# Fitting a minibinder to a GxxExxY protein

How can a small protein hold on to a surface where oily groups sit right beside charges? This site on a GxxExxY protein from Hyphomicrobiales combines a helix bearing leucine, phenylalanine and charged side chains with a loop rich in methionine and proline. A binder gains by covering nonpolar surface, but pays for any polar group that it strips of water and leaves without a partner.

All structures and binding outcomes here come from computation rather than experiment.

Target sequence: MSEVQDIIRLLQSRRFSLTNEKKLQAEIEVELTAFGIEHEREYRLGAGSIIDFLVKDSIGAEIKLKGSKLNIFRQVERYTGFDEIKRLILVTNVPMGMPPLVNGKPVYVVNLAKAWL

Starting binder sequence: HKKLSPAQVRRIFRREFRRWYRRNKGAAAYDSLSAGEVELLLDEFMGFFGLGEDDDFDDVDDDDD

A model of the two together, with the target as the first chain:
């Protein structure tokens, strides 16, 4: 829990570019590295699934700046189905939440559009 | 570019809710729910997503129902 809270706090403490997913991924990677947070980028989970980040070998992080709420939920379902994923962070600008458990895994939604403050 | 009716959206989310509930609480727990309980829990489930009028569901897997 504290590991996830540290990541969430980091993500909420910065204003990231929200116009390009690739740029956002790169900006997040810079922050994870700067804070010494172990991570792998574009991690292959199997069956053709690639998640944007696997943090500390157990926390998936996926960035979604567009797409329908249903399609985003289906992607969260897909990722939380993998044993490597013990917890999942959805990083998004879409005004949505998630059920707190998906496939028995905790899911956290970080909405970066709140940086408008 | 077609928007689904509220009833069509609810039918889609009922299928997603059933799958989600069974995976998190068990099939027996789902099967024990009354029709009224299903509708109340579906309302709560759909509430997590903050659905609005502008949400599109153009790529729904609707062919089998």
């Amino acid at each position: 829990m504290s590991e996830v809270q540290d990541i969430i706090r980091l993500l909420q403490s910065r204003r990231f570019s929200l116009t390009n997913e690739k740029k956002l991924q790169a900006e997040i990677e810079v922050e994870l590295t700067a804070f010494g947070i172990e991570h792998e980028r574009e991690y292959r989970l199997g069956a053709g699934s690639i998640i944007d980040f696997l943090v500390k070998d157990s926390i998936g992080a996926e960035i979604k700046l567009k797409g329908s709420k249903l399609n985003i939920f289906r992607q969260v379902e897909r990722y939380t189905g993998f044993d490597e994923i013990k917890r999942l962070i959805l990083v998004t600008n879409v005004p949505m939440g998630m059920p707190p458990l998906v496939n028995g895994k905790p899911v956290y939604v970080v909405n970066l559009a709140k940086a408008w403050l | 570019h077609k928007k689904l009716s509220p009833a069509q959206v609810r039918r889609i989310f009922r299928r997603e809710f059933r799958r989600w509930y069974r995976r998190n609480k068990g099939a027996a727990a789902y099967d024990s729910l009354s029709a009224g309980e299903v509708e109340l829990l579906l309302d709560e489930f759909m509430g997590f997503f903050g659905l609005g009028e502008d949400d599109d569901f153009d790529d729904v897997d609707d062919d089998d129902d």

The binder has 65 residues, and every target residue discussed is numbered 68 or above. Each mutant is made from, and compared with, the best design so far, called the template.

## 1. Arg19Phe and Phe49Trp

Binder Arg19, in helix 1, forms a salt bridge with target Glu77 and lies near Arg74. Phe49, in helix 3, touches target Phe73, Met96, Met98 and Pro99, and its backbone hydrogen-bonds to Lys69. What happens when Arg19Phe and Phe49Trp add aromatic surface?

The mutant ranks far lower, and the model cannot place it reliably. A lost salt bridge or an oversized ring could be responsible.

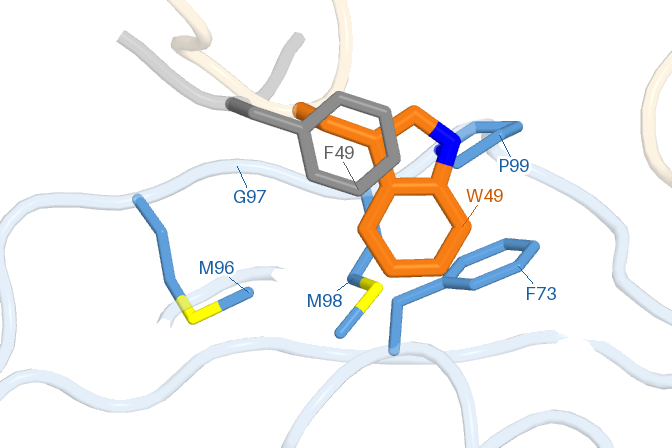
Phe49Trp, with the old side chain in gray, the new one in orange, and target Phe73 and Met96 through Pro99 in blue. These views use one predicted model apiece and draw its polar contacts as dashes; the text counts only contacts that most of the models share.

## 2. Phe48Leu

Binder Phe48, in helix 3, lies against target Met98, Pro99 and Pro100 and shares a backbone hydrogen bond with Gly97. How does Phe48Leu, still hydrophobic but without the ring, compare?

It is predicted to bind far worse, with no dependable bound arrangement. Leucine's branched shape may fit this loop poorly, but there are no contacts to confirm that.

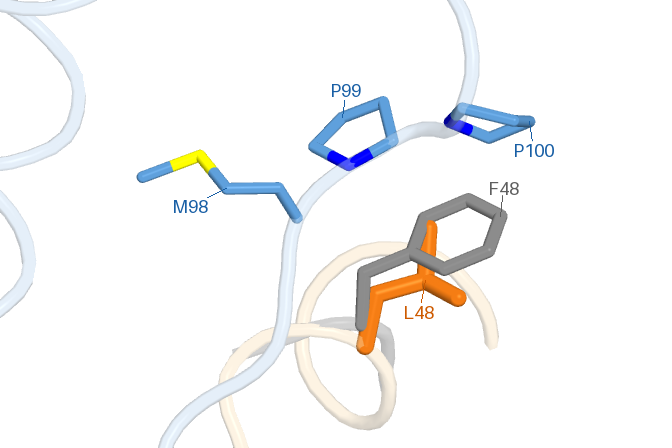
Phe48Leu beside target Met98, Pro99 and Pro100.

## 3. Arg23Thr

Arg23, in the binder's first helix, only grazes target Glu77 and Asn103. What does the shorter, neutral replacement Arg23Thr do?

The modelled interface deteriorates. Thr23 settles against Asn103, but binder Trp20 loses target Phe73, and binder Glu16 shifts its packing from Leu70 to Phe73. The replacement may alter how the whole helix sits.

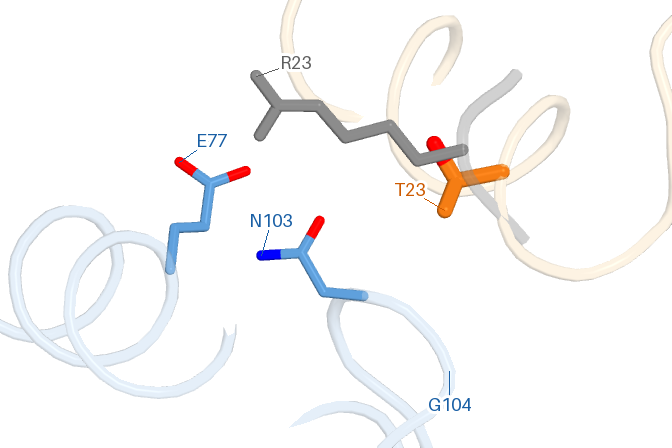
Arg23Thr near target Glu77, Asn103 and Gly104.

## 4. Glu16Gln and Leu51Ala

Binder Glu16, in helix 1, touches target Leu70 and pairs with Arg74, but also lies near the negative Glu77. Leu51, in the loop after helix 3, rests on target Lys69. Where do Glu16Gln and Leu51Ala together leave the design?

It is expected to be a weaker binder. Gln16 keeps Leu70 and sheds both charge interactions, Ala51 makes no lasting contact, and binder Phe49 loses Met98. Relief from repulsion apparently fails to repay these losses.

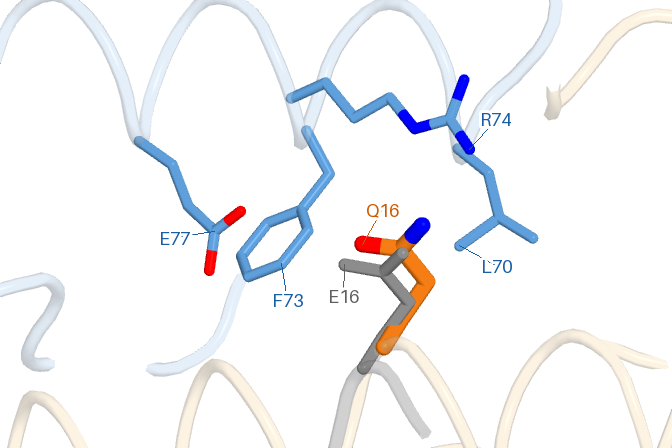
Glu16Gln among target Leu70, Phe73, Arg74 and Glu77.

## 5. Glu16Val

Binder Glu16 still rests on Leu70, between attraction to Arg74 and repulsion from Glu77. What if Glu16Val puts a small hydrocarbon there?

The modelled interface improves, and this mutant becomes the template. Val16 touches both Leu70 and Phe73, and binder Asn24 gains Val102, although Phe49 loses Met98 and Pro99. In this setting, nonpolar packing seems worth more than a salt bridge offset by repulsion.

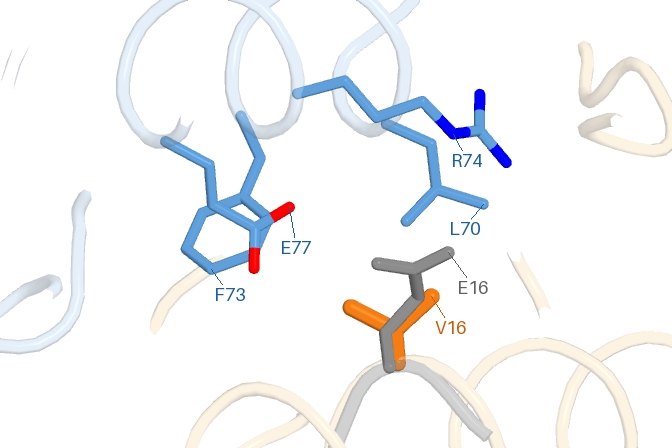
Glu16Val with target Leu70, Phe73, Arg74 and Glu77.

## 6. Phe13Leu and Arg23Lys

In the template's first helix, Phe13 leans on target Leu70, and Arg23 now forms a salt bridge with Glu77. How do two conservative replacements, Phe13Leu and Arg23Lys, fare together?

The mutant is predicted to bind far worse and finds no convincing position on the target. Keeping hydrophobicity and charge does not preserve shape or reach, which could matter at either position.

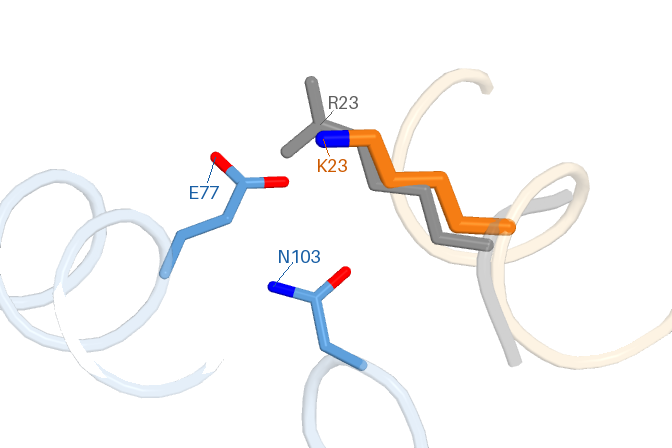
Arg23Lys near target Glu77 and Asn103.

## 7. Gly50Gln and Gly52Ser

In the binder's loop, the backbone of Gly50 hydrogen-bonds to target Lys69, while Gly52 has no regular partner. What comes of giving both a side chain, through Gly50Gln and Gly52Ser?

This mutant ranks higher, and both replacements carry forward. Gln50 keeps the hydrogen bond and adds packing against target Met96, while Ser52 remains unengaged. The added contact may help, as may a less flexible loop that gives up less freedom on binding.

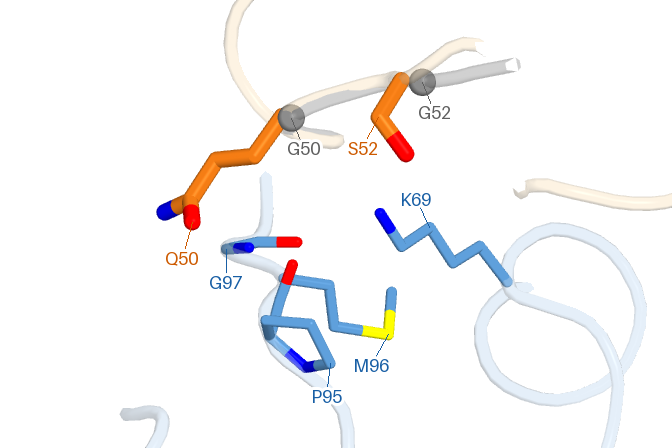
Gly50Gln and Gly52Ser with target Lys69, Pro95, Met96 and Gly97.

## 8. Phe13Trp

Binder Phe13 contacts target Leu70. Does the larger ring of Phe13Trp make a difference?

The ranking is essentially unchanged, so the template stays. Trp13 still covers Leu70, and binder Phe49 regains Met98 and Pro99, but Val16 loses Leu70 and Arg23 loses its packing on Asn103. These shifts plausibly cancel.

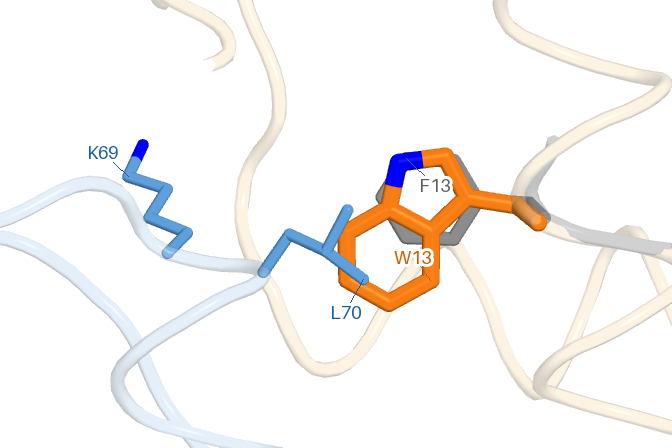
Phe13Trp beside target Lys69 and Leu70.

## 9. Phe48His and Phe49Met

Binder Phe48 covers target Met98 through Pro100, while Phe49 touches Phe73 and Met96 and hydrogen-bonds to Lys69. What follows when Phe48His and Phe49Met change both neighbours?

The modelled interface deteriorates sharply. His48 keeps the prolines but moves its backbone hydrogen bond from Gly97 to Met98. Met49 touches Phe73 and Met98 and bonds to Gly97 instead of Lys69. Helix 3 seems to shift along the target loop, and polar histidine may suit this oily patch poorly, though neither replacement is isolated.

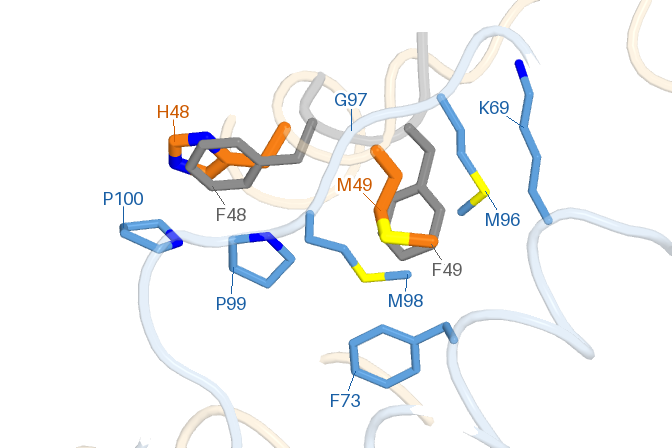
Phe48His and Phe49Met with target Lys69, Phe73 and Met96 through Pro100.

## 10. Phe49Trp

The template's Phe49 sits against target Phe73 and Met96. What does Phe49Trp do on its own?

A weaker binder is expected. Trp49 reaches Lys69, Leu70 and Phe73 and makes a backbone hydrogen bond with Gly97, but binder Phe45 loses Phe73 and Val16 loses Leu70. The large ring probably gains its contacts at the expense of other side chains.

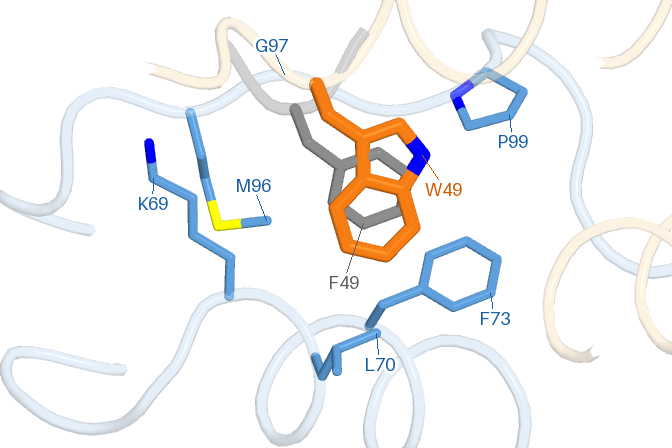
Phe49Trp among target Lys69, Leu70, Phe73 and Gly97.

## 11. Phe49Ile

Does the contact of binder Phe49 with target Phe73 and Met96 depend on a ring, which Phe49Ile removes?

Predicted binding stays about level, and the template keeps phenylalanine. Ile49 touches Lys69 and Phe73 and bonds to the Gly97 backbone, while the backbone bond of binder Phe48 moves to Met98. A moderately sized hydrophobic group appears sufficient here. The same exchange of hydrogen bonds occurs in mutant 9, so it is unlikely to explain that result alone.

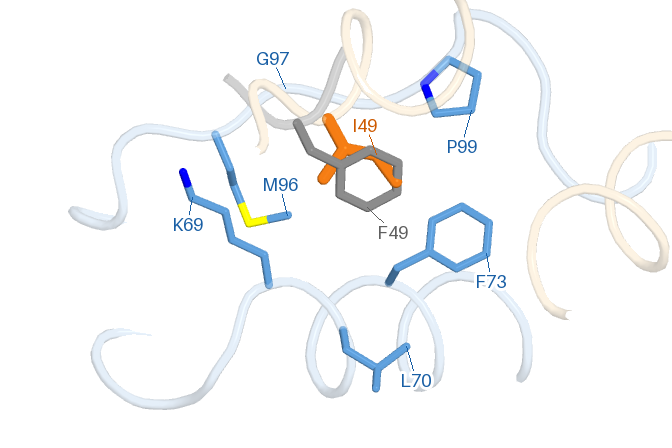
Phe49Ile among target Lys69, Phe73, Met96 and Gly97.

## 12. Val16Glu

Binder Val16 touches target Leu70 and Phe73. With Gln50 and Ser52 now present, what happens when Val16Glu restores the original residue?

The mutant ranks about the same, and valine stays. Glu16 again touches Leu70, pairs with Arg74 and sits near Glu77, while binder Phe49 regains Pro99. Valine's earlier advantage seems to depend on the rest of the binder, for reasons the contacts leave unclear.

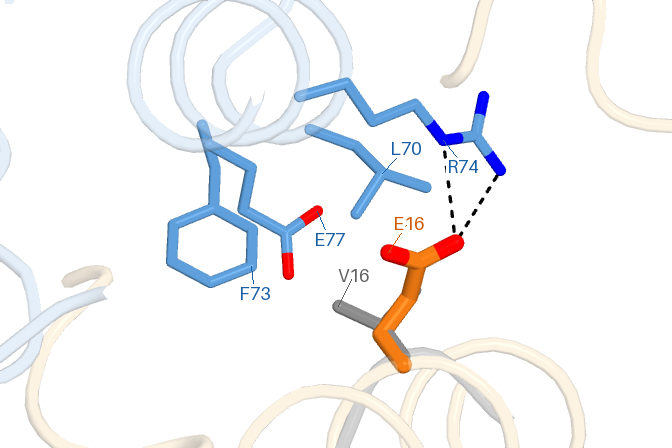
Val16Glu with target Leu70, Phe73, Arg74 and Glu77.

## 13. Phe13Ala and Phe49Met

Binder Phe13 covers target Leu70, and Phe49 meets Phe73 and Met96. How does the design respond to Phe13Ala with Phe49Met?

It is predicted to bind worse. Met49 spreads across Lys69, Leu70, Phe73, Met98 and Pro99, whereas Ala13 hardly reaches Leu70. Lost bulk at position 13 is a likely cause, although methionine may contribute.

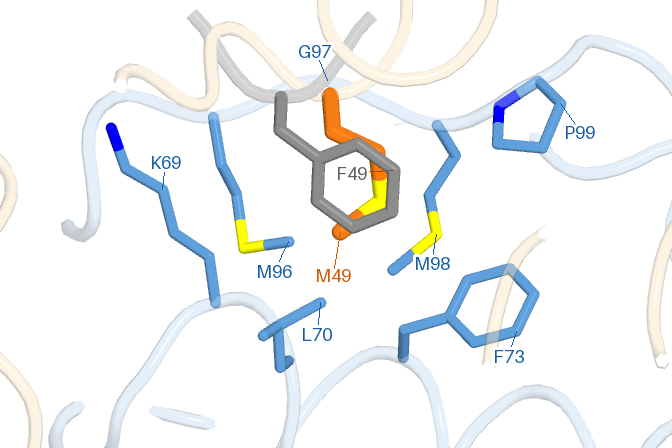
Phe49Met among target Lys69, Leu70, Phe73, Met98 and Pro99.

## 14. Arg23Met and Asn24Arg

Binder Arg23 rests on target Asn103. Its helix neighbour Asn24 touches Leu101 and Val102 and hydrogen-bonds to the backbones of Leu101, Asn103 and Gly104. What if Arg23Met and Asn24Arg move the positive charge along by one position?

The mutant ranks far lower. Met23 only brushes Asn103, and Arg24 holds no persistent contact. Asparagine's short amide probably meets the target backbone with a geometry that arginine cannot copy, though losing Arg23 may also cost something.

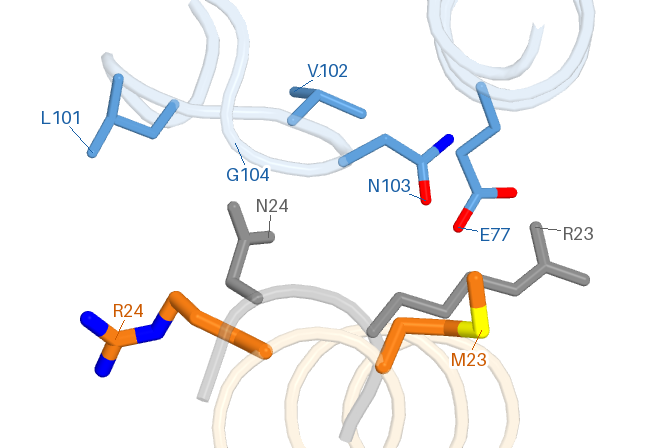
Arg23Met and Asn24Arg near target Glu77 and Leu101 through Gly104.

## 15. Phe48Ala and Asp59Ser

Binder Phe48 lies on target Met98, Pro99 and Pro100 and bonds to Gly97, while Asp59, in the acidic tail, has no stable contact. What do Phe48Ala and Asp59Ser bring?

The mutant is expected to be a stronger binder and becomes the template. Ala48 touches Met98 and Pro99 and bonds to the Met98 backbone. Binder Phe49 regains Pro99, and Asp61 gains a hydrogen bond to target Ser68, although helix 1 loses some packing.

Alanine may let the backbones settle together in a way that the bulkier leucine and histidine do not. The altered tail could also deserve the credit.

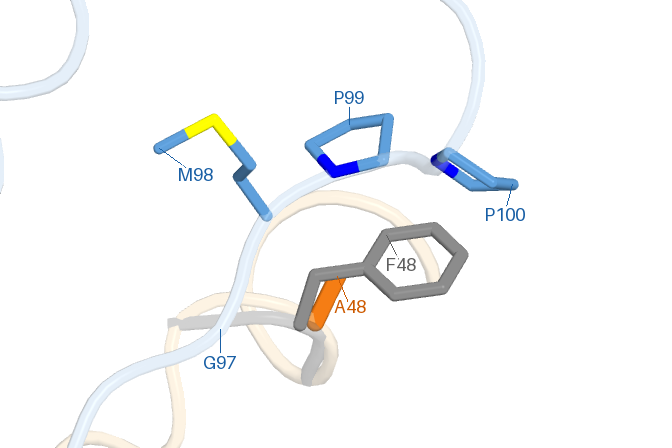
Phe48Ala beside target Gly97, Met98, Pro99 and Pro100.

## 16. Arg23Lys and Leu51Glu

In this template, Arg23 makes only glancing contact with target Glu77 and Asn103, as does Leu51 with Lys69. Arg23Lys and Leu51Glu each offer a charge opposite to a nearby target residue. How does the pair fare?

Predicted binding is far worse, and no trustworthy complex emerges. Such light contacts do not explain so large a change. Both mutants containing Lys23 rank far lower, but each carries a second replacement.

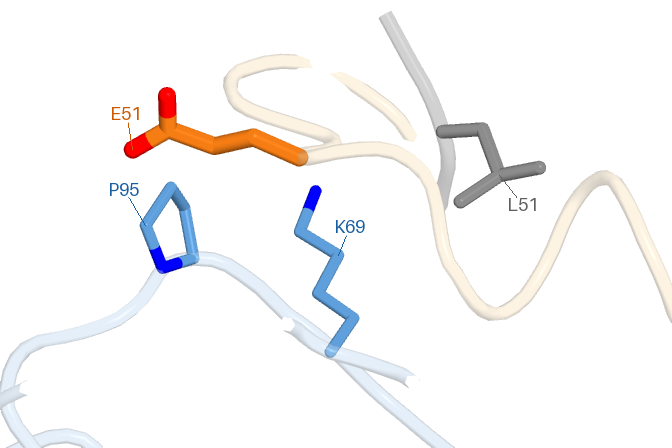
Leu51Glu, laid onto the earlier design's pose, near target Lys69 and Pro95.

## 17. Phe45Ala and Asp55Leu

Binder Phe45, in helix 3, spans target Phe73 and Pro99. Loop residue Asp55 lies against target Lys69 and forms a salt bridge with it. What is the effect of Phe45Ala with Asp55Leu?

A much weaker binder is expected, and its placement is uncertain. Alanine presumably cannot span the target's helix and loop, and leucine cannot balance lysine's charge. Either loss could dominate.

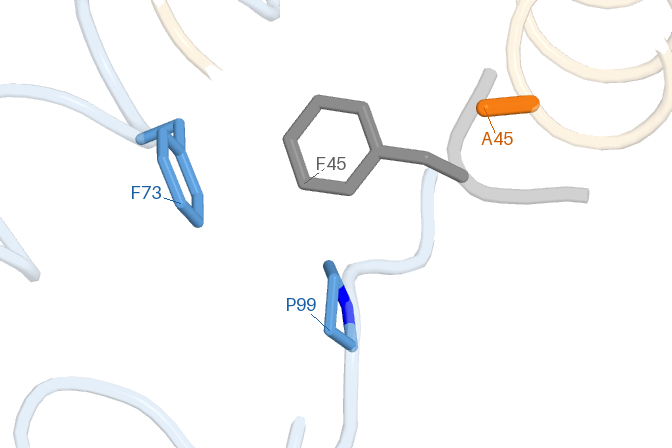
Phe45Ala, laid onto the earlier design's pose, with target Phe73 and Pro99.

## 18. Gln50Gly

Binder Gln50 now touches target Met96 and Gly97, with its backbone bonded to Lys69. What happens if Gln50Gly restores glycine while Ser52 remains?

The mutant ranks far lower and has no well-defined bound position. This single replacement shows that Gln50 matters to the prediction in its own right, perhaps through packing, restraint of the loop, or both.

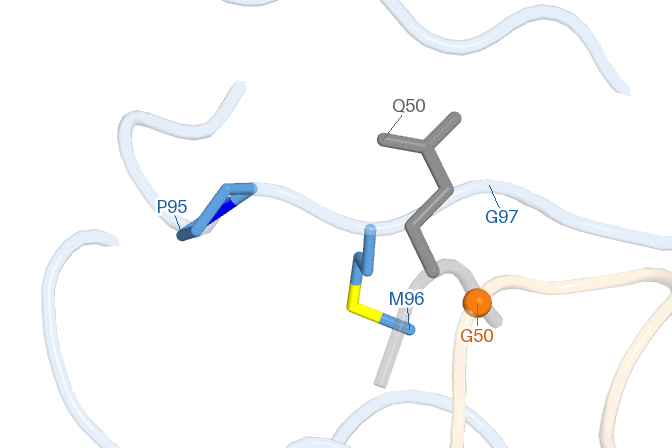
Gln50Gly beside target Pro95, Met96 and Gly97.

## 19. Phe49Ile and Leu51Pro

The template's Phe49 contacts target Phe73 and Pro99, while Leu51 skims Lys69. How does Phe49Ile combine with the backbone constraint of Leu51Pro?

The modelled interface deteriorates greatly. Ile49 keeps Phe73 and bonds to Gly97, and Pro51 still skims Lys69, but binder Ala48 loses its packing on Met98 and Pro99, and Phe13 loses Leu70. Proline may distort the loop, or isoleucine may be less acceptable once the ring at position 48 is gone.

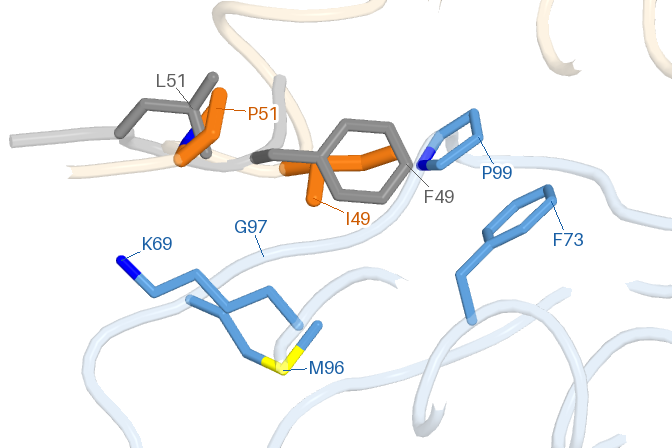
Phe49Ile and Leu51Pro with target Lys69, Phe73, Gly97 and Pro99.

## What does this target want from a binder?

The best design is mutant 15, which carries Glu16Val, Phe48Ala, Gly50Gln, Gly52Ser and Asp59Ser. It ranks far higher than the start, and its interface is predicted with confidence.

Final binder sequence: HKKLSPAQVRRIFRRVFRRWYRRNKGAAAYDSLSAGEVELLLDEFMGAFQLSEDDDFDSVDDDDD

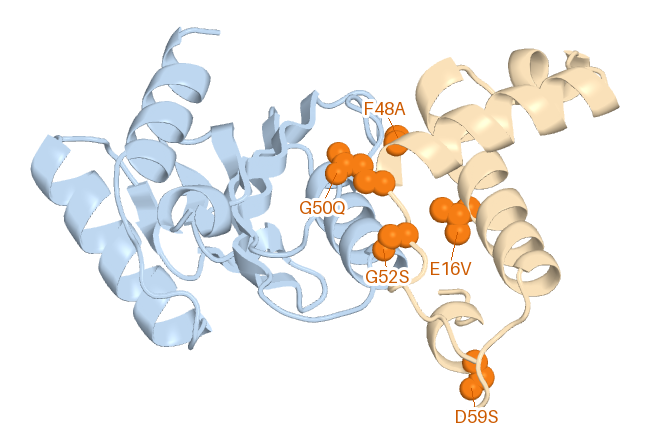
The final complex, with the target in pale blue, the binder in pale orange, and side chains that differ from the start as orange spheres.

The predictions favor a hydrophobic centre over target Leu70, Phe73 and Pro99, supplied by binder Phe13, Val16, Trp20, Phe45 and Phe49. Position 13 accepts phenylalanine or tryptophan. Position 49 suits phenylalanine or, in one setting, isoleucine, and valine at 16 matches or beats glutamate. Along the target loop, the favored residues are glutamine at 50 and alanine at 48, the latter tested only alongside Ser59.

Around that centre, the favored design matches polar groups. Binder Asn24 bonds to the target backbone at Gly104, Arg19 pairs with Glu77, and Asp55 pairs with Lys69. In the tail, Asp61 hydrogen-bonds to Ser68 and Asn71, and both it and Asp63 make backbone hydrogen bonds to Arg74.

The predictions argue directly against threonine at 23, leucine at 48, tryptophan at 49 and glycine at 50. With less certainty, because the replacements come in pairs, they also discourage shrinking Phe13 or Phe45 and replacing Arg19, Asn24, Leu51 or Asp55. Overall, they favor side chains that cover the nonpolar patch without crowding their neighbours, while leaving partners for the surrounding charges and exposed backbone.